# Refining a nanobody against UPF0250 protein CL799_03335

How can a binder cover an exposed patch of greasy side chains while satisfying the polar groups around it? That is the problem posed by UPF0250 protein CL799_03335 from Gammaproteobacteria. Its strands present leucine, methionine and phenylalanine, next to a helix carrying tyrosine, histidine and aspartate. All structures and outcomes here are computed rather than measured, with each replacement judged by how a prediction rates the interface.

Target sequence (possibly one domain of the protein): MNKESLLEYPTEFPIKALGRKHPDFREHVLKVIAIHAQFDNENDVREQISSNGNFISVTVTFMAENQEQVDSIYQSLHEHELVLMVF

Starting nanobody: EVQLVESGGGLVQPGGSLRLSCAASGYTSGIVTTGWYRQAPGKGREFVAAILSSGTTKYADSVKGRFTISRDNSKNTVYLQMNSLRAEDTAVYYCAALVRNGGYKTYWGQGTQVTVSS

The predicted pose of the binder on its target:
């Protein structure tokens, strides 16, 4: 059985949060991630609205230091009421 | 690795029902979230519903009240019960699983066609 490659930390890590279209969705996602990580609001963040206009996604790329940091971010985002899915 | 196989799609009349299945195999103990997405002709892929390992469910507003996501852990299978189907539900439906294994990775199925025709 081939083992999947584990990430070697520190590593650049993109995380994407999907939610319903909401005027403050970006701000809410960034606030959650900023508790755990450092990133540049202008250069490390990408935002997309779905083709039907009903959903918004925010992708933040940050330098992940360890697995526990990444797990904390995923858990915190999943618990947020505006977040439907995290990738 | 995780492999996902969707089934249960087909042709159905407006107002009808279908149940989609997403059977997972491989490293299923690492699955954190399983969800359904759909892609209509000429449109982008859109979120439909998700179920977290905790049992929490989330739905797109357009399907809330009509679709139900559920999980049978003994079969490693997630279901999407689709009731009161409408023409606008016509799409290829994709199953996706977020898997934790050192990092996080999303695996996708091949999709199953749902056609709602009047």
């Amino acid at each position: 059985m081939n083992k999947e490659s584990l990430l070697e930390y520190p590593t650049e890590f993109p995380i994407k949060a999907l939610g319903r279209k909401h005027p403050d969705f970006r701000e809410h996602v960034l606030k959650v991630i900023a508790i755990h990580a450092q990133f540049d609001n202008e250069n490390d963040v990408r935002e997309q609205i779905s083709s039907n206009g009903n959903f918004i996604s925010v992708t933040v790329t940050f330098m992940a230091e360890n697995q526990e940091q990444v797990d904390s971010i995923y858990q915190s985002l999943h618990e947020h009421e505006l977040v439907l899915m995290v990738f | 690795e995780v492999q996902l196989v969707e089934s249960g799609g087909g042709l159905v009349q407006p107002g009808g029902s279908l149940r989609l299945s997403c059977a997972a195999s491989g490293y299923t103990s690492g699955i954190v979230t399983t969800g359904w997405y759909r892609q209509a002709p000429g449109k982008g892929r859109e979120f439909v519903a998700a179920i977290l390992s905790s049992g929490t469910t989330k739905y797109a507003d357009s399907v809330k009240g009509r679709f139900t996501i559920s999980r049978d852990n003994s079969k490693n299978t997630v279901y999407l019960q689709m009731n009161s189907l409408r023409a606008e539900d016509t799409a290829v439906y994709y199953c996706a699983a977020l898997v934790r294994n050192g990092g996080y990775k999303t695996y996708w199925g091949q999709g199953t066609q749902v056609t709602v025709s009047s």

Numbering is sequential along each chain and follows no antibody scheme.

At the start, the nanobody's framework covers the target's strands: binder F47 rests against target L18, F55 and L84, and binder Y37 against target F87. CDR2 reaches target H78, while CDR3 lies along the helix bearing Q67, D71 and Y74. Each design makes one replacement in the running best, initially this starting nanobody.

## 1. T106L in CDR3

T106L scores below the starting design. Binder T106 lies against target F87, and leucine keeps that contact without adding another. A hydrocarbon side chain seems a natural partner for an aromatic ring, so the contacts alone do not explain the decline. Threonine stays.

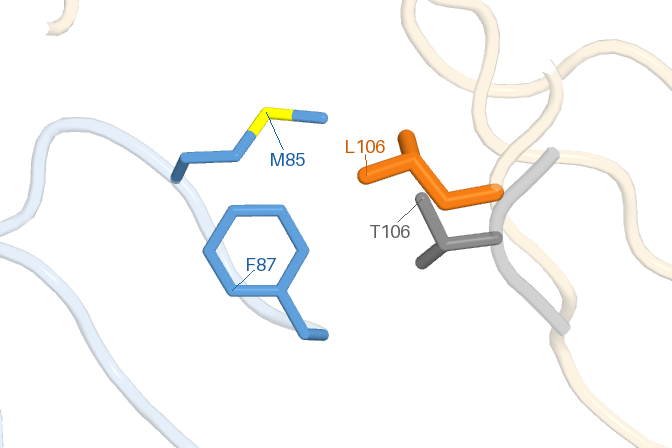
T106L beside target M85 and F87, with the old side chain in gray, the new one in orange and target residues in blue. Only one of the repeated predictions is pictured each time, with dashes for its possible hydrogen bonds; the description keeps to bonds found in a majority of the models.

## 2. G103N in CDR3

G103N is predicted to boost binding. The glycine's backbone forms a hydrogen bond with target Q67; asparagine gives this up and settles against target L7. A modest side chain may help by reaching the target's N-terminal segment while staying polar enough for a partly exposed position. This design becomes the running best.

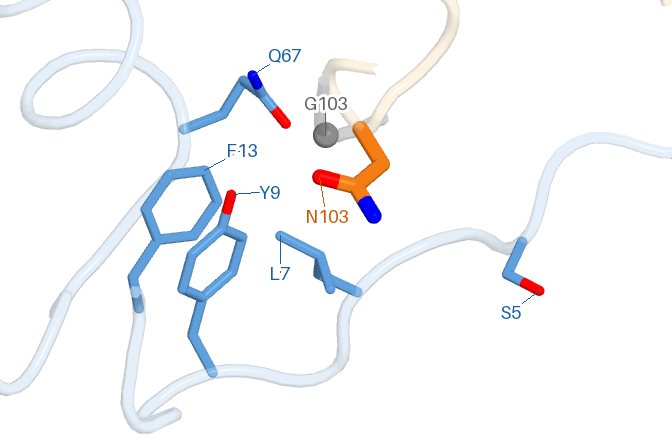
G103N among target S5, L7, Y9, F13 and Q67.

## 3. N101G in CDR3

With N101G, predicted binding is reduced. Binder N101 only grazes target N2, S5 and L6, and glycine makes just a faint contact with target Q67. Next door, binder G102 loses its backbone hydrogen bond to Q67. A second consecutive glycine plausibly loosens the loop, so N101 is kept.

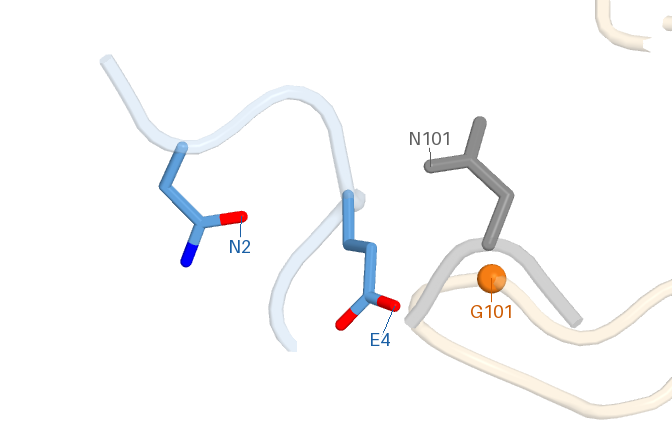
N101G near target N2 and E4.

## 4. L98F in CDR3

L98F falls far below the running best. Binder L98 sits against the ring of target Y74, but with phenylalanine the prediction finds no reliable binding arrangement. Two aromatic rings can stack well, yet the wider, rigid side chain may not fit the space that leucine occupies.

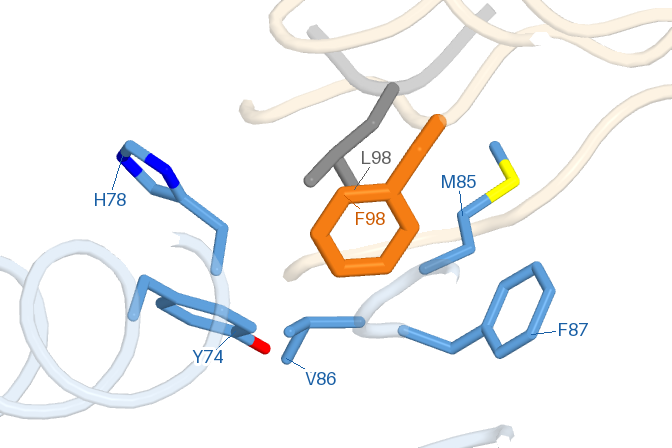
L98F with target Y74, H78, M85, V86 and F87.

## 5. L98M in CDR3

L98M is predicted to destabilize the complex severely. Leucine's contact with target Y74 again gives way to an uncertain placement of the binder. Methionine is hydrophobic and close to leucine in volume, but longer and unbranched. Together with phenylalanine, it suggests that shape matters here beyond greasiness, and L98 remains.

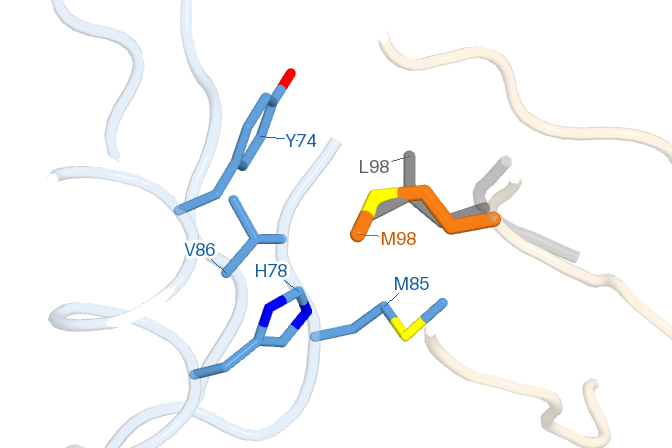
L98M with target Y74, H78, M85 and V86.

## 6. A50M in CDR2

Predicted binding drops sharply with A50M. Binder A50 only brushes target L84 and M85, which might look like a gap to fill. With methionine, however, no convincing complex emerges. The alanine's methyl group may already take up most of the available room.

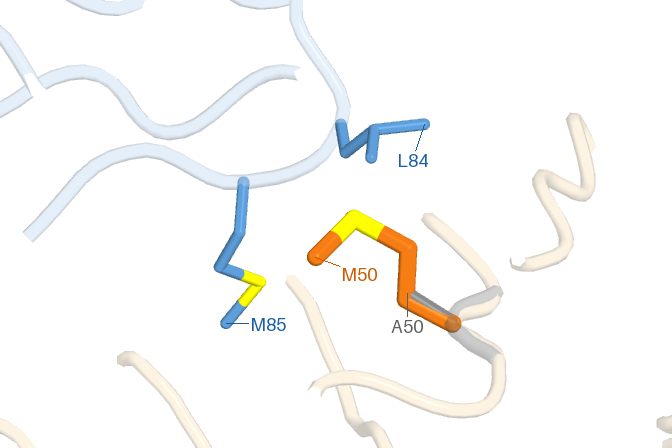
A50M, overlaid on the earlier design's pose, beside target L84 and M85.

## 7. K105P in CDR3

K105P scores far below the running best. Binder K105 has no lasting contact with the target, yet the proline variant cannot be placed with confidence. Proline restricts the backbone and removes an amide hydrogen, so it may distort the stretch that positions neighbouring Y104.

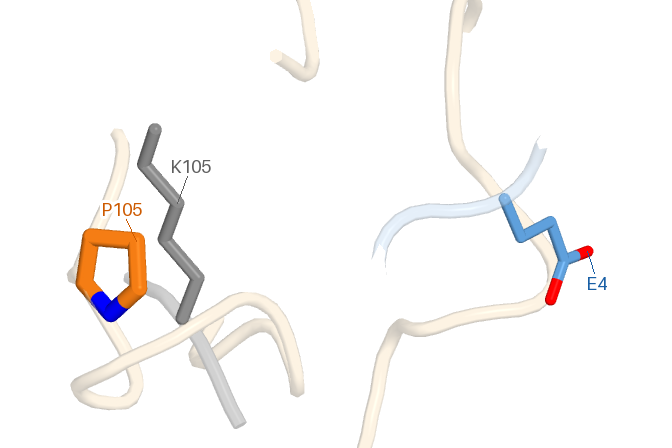
K105P near target E4.

## 8. Y104L in CDR3

Y104L is predicted to diminish binding greatly. Binder Y104 lies across target V70, D71 and Y74 and forms a hydrogen bond with D71. Leucine offers neither a broad ring nor a hydroxyl, and the binding arrangement becomes uncertain. Tyrosine appears suited to this mixed surface, although the replacement cannot separate the value of its two features.

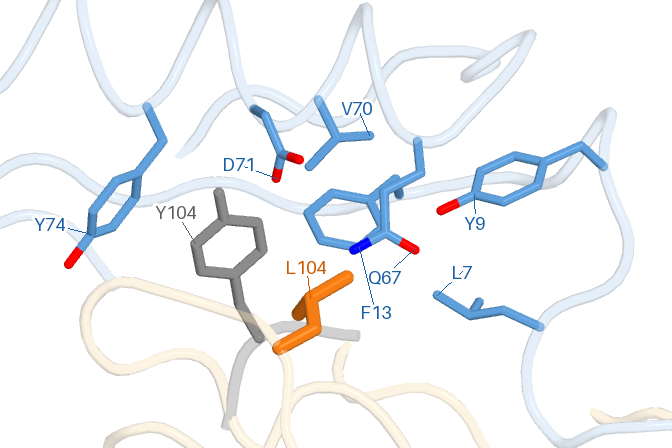
Y104L among target L7, Q67, V70, D71 and Y74.

## 9. T106D in CDR3

With T106D, predicted binding is much reduced. In the running best, binder T106 makes only glancing contact with target F87, and aspartate leaves no well-defined complex. A negative charge is a poor partner for a phenyl ring, but leucine also scored lower, so charge is unlikely to be the whole explanation.

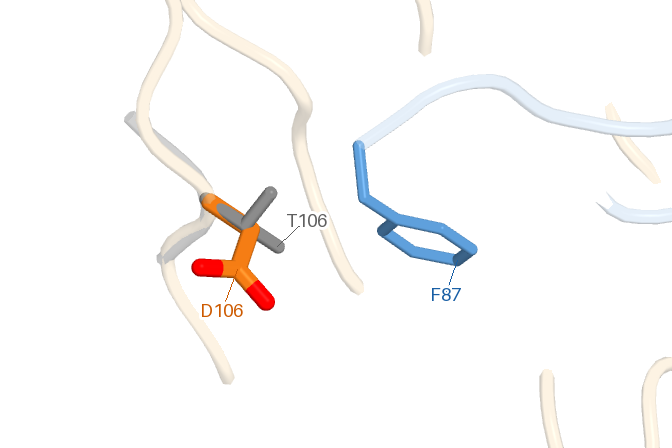
T106D, overlaid on the earlier design's pose, beside target F87.

## 10. N103Y in CDR3

N103Y scores below the running best. Tyrosine keeps asparagine's contact with target L7 and adds one with target E4, but binder G102 loses its backbone hydrogen bond to target Q67. The bulky ring may shift the loop at a cost that outweighs the added contact. N103 is retained.

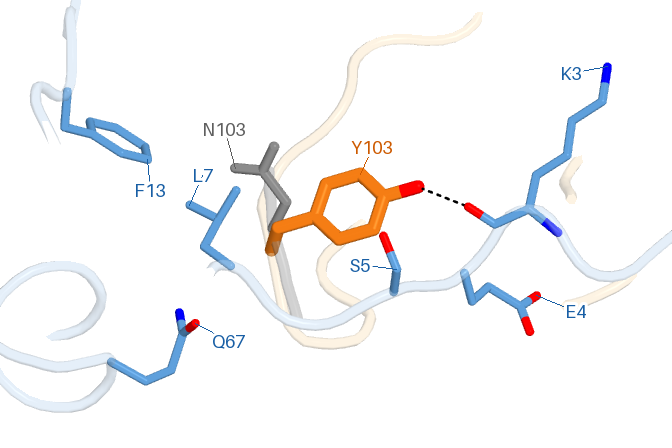
N103Y among target E4, S5, L7, F13 and Q67.

## 11. T106I in CDR3

T106I is predicted to destabilize the complex markedly. Isoleucine presses against target F87, which binder T106 hardly reaches, so closer contact evidently brings no benefit. Because isoleucine shares threonine's branching next to the backbone, the preference may lie in threonine's smaller size or its hydroxyl.

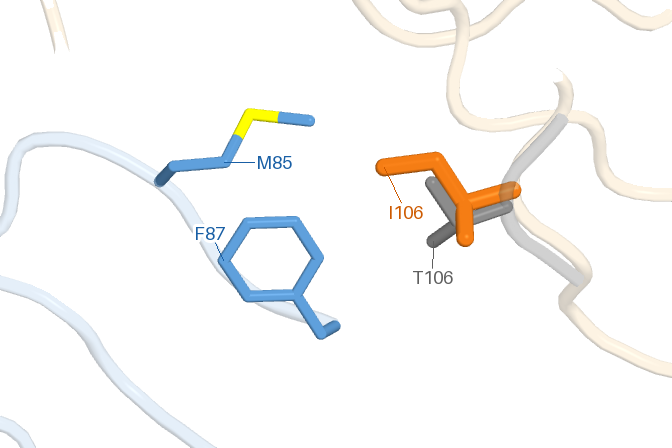
T106I beside target M85 and F87.

## 12. T56I in CDR2

With T56I, predicted binding is improved. Neither threonine nor isoleucine makes a persistent contact with the target, so the contacts do not account for the gain. An indirect effect on CDR2, which carries the contact residues L52 and K58, is possible. This design becomes the running best, carrying both G103N and T56I.

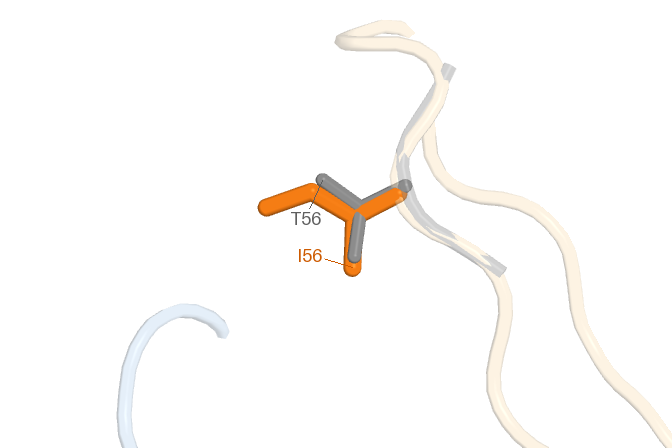
T56I, with no target residue close enough to be drawn.

## 13. L52K in CDR2

L52K falls far short of the running best. Binder L52 rests against target H78, whereas the lysine variant has no dependable placement. A long, flexible, charged side chain probably covers the histidine ring less well than compact leucine does.

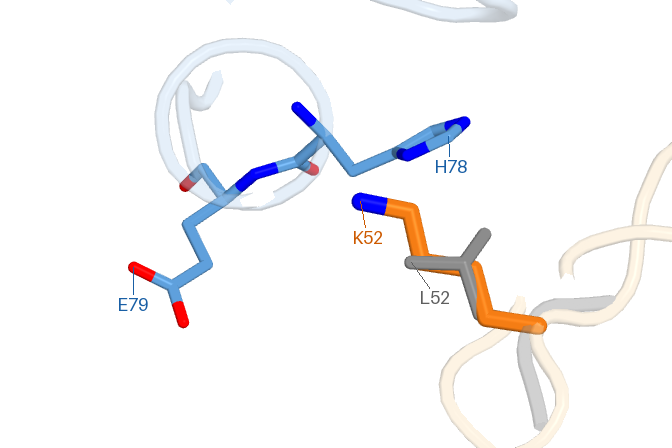
L52K, overlaid on the earlier design's pose, near target H78 and E79.

## 14. L52W in CDR2

L52W is predicted to diminish binding substantially. Tryptophan keeps the contact with target H78 and extends to M85 and V86. Elsewhere, binder G44 gains a backbone hydrogen bond to target S51, and binder L98 reaches target V86.

However, binder T33 loses its hydrogen bond to target H78, binder K58 loses its bond to the H78 backbone, and binder N101 leaves target S5. The large ring seems to shift the whole interface, trading away polar contacts around H78. Leucine stays.

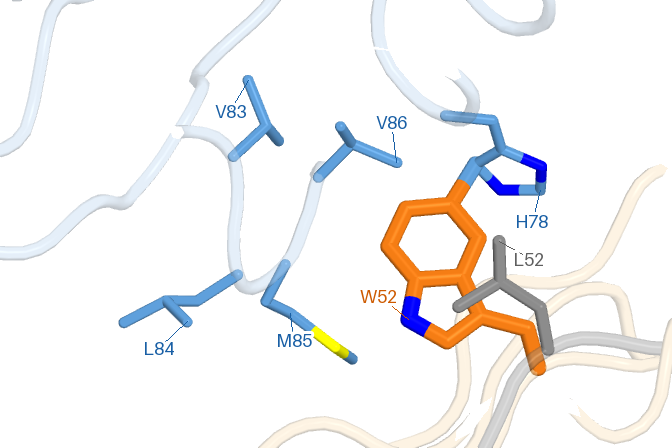
L52W among target H78, V83, L84, M85 and V86.

## 15. A50F in CDR2

A50F scores far below the running best. Alanine lightly touches target L84, and phenylalanine, like methionine, yields no credible complex. Both results suggest that a large side chain at binder position 50 keeps the two surfaces from closing together.

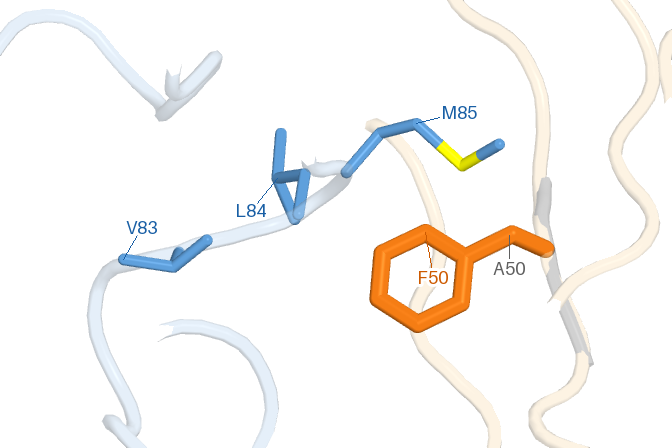
A50F, overlaid on the earlier design's pose, beside target V83, L84 and M85.

## 16. T33F in CDR1

Predicted binding is greatly reduced by T33F. Binder T33 forms a hydrogen bond with target H78 and nestles against target M85, while the phenylalanine variant cannot be positioned reliably. The ring has no way to replace that hydrogen bond and probably crowds the site as well.

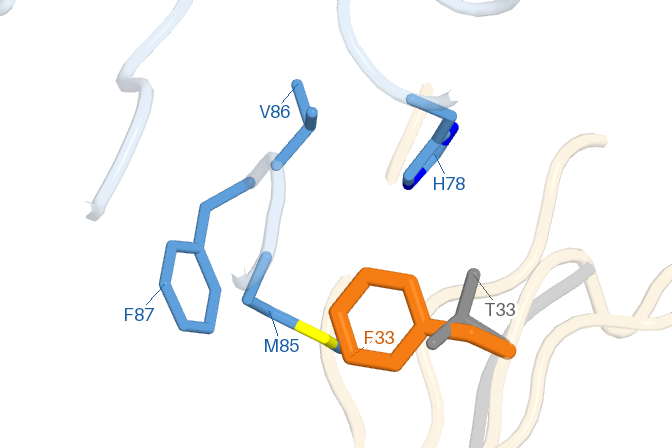
T33F, overlaid on the earlier design's pose, with target H78, M85, V86 and F87.

## 17. T106Y in CDR3

T106Y is predicted to destabilize the complex strongly. Threonine's faint contact with target F87 gives way to an unresolved binding arrangement. Tyrosine restores a hydroxyl, but on a much larger side chain. With leucine, aspartate and isoleucine also scoring lower, a small, neutral, polar residue seems preferred, perhaps for the sake of the loop's own structure.

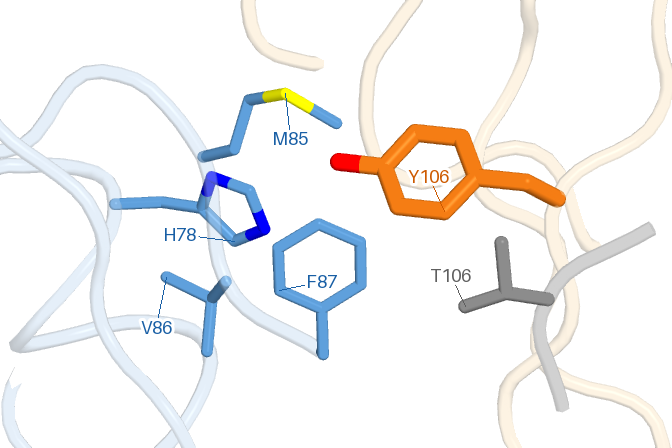
T106Y with target H78, M85, V86 and F87.

## The resulting nanobody

The best design overall carries T56I and G103N. It scores far above the start, and its predicted interface is moderately confident. In this model, binder N103 touches target S5 and L7 and forms a backbone-to-backbone hydrogen bond with S5.

Final sequence: EVQLVESGGGLVQPGGSLRLSCAASGYTSGIVTTGWYRQAPGKGREFVAAILSSGITKYADSVKGRFTISRDNSKNTVYLQMNSLRAEDTAVYYCAALVRNGNYKTYWGQGTQVTVSS

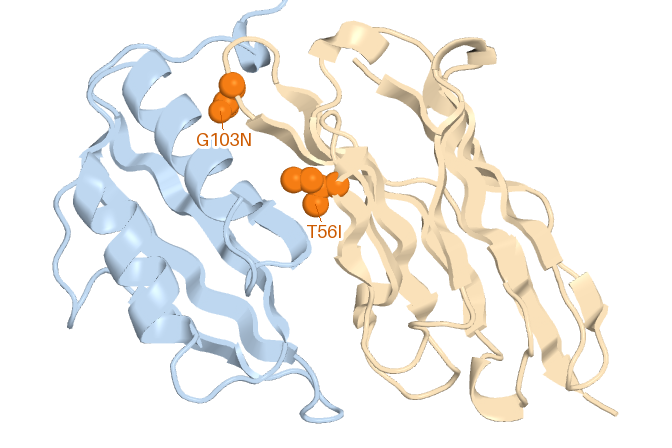
The whole final complex, with the target in pale blue, the binder in pale orange and the side chains changed by T56I and G103N as orange spheres.

## What this target wants from a binder

Along the target's helix, the predictions favor leucine at binder position 98 against Y74, and tyrosine at 104 across V70, D71 and Y74. Around target H78, they favor a small hydrogen-bonding threonine at 33 and a compact leucine at 52. Asparagine is preferred at 101 and 103, beside the target's N-terminal segment, as is isoleucine at 56, for reasons the contacts leave open.

Other contacts persist from start to finish, though no replacement tests them. Binder Y37, F47 and A60 cover the hydrophobic strands, and binder K58 bonds to the target backbone at H78 and V83. Salt bridges join binder D61 to target R20 and binder R100 to target D71.

The predictions disfavor added bulk at binder positions 33, 50, 52 and 98, lysine at 52, glycine at 101, tyrosine at 103, proline at 105 and every tested alternative to threonine at 106. Overall, they favor closely fitting side chains that preserve the hydrogen bonds to target H78 and Q67 over larger ones that simply touch more surface.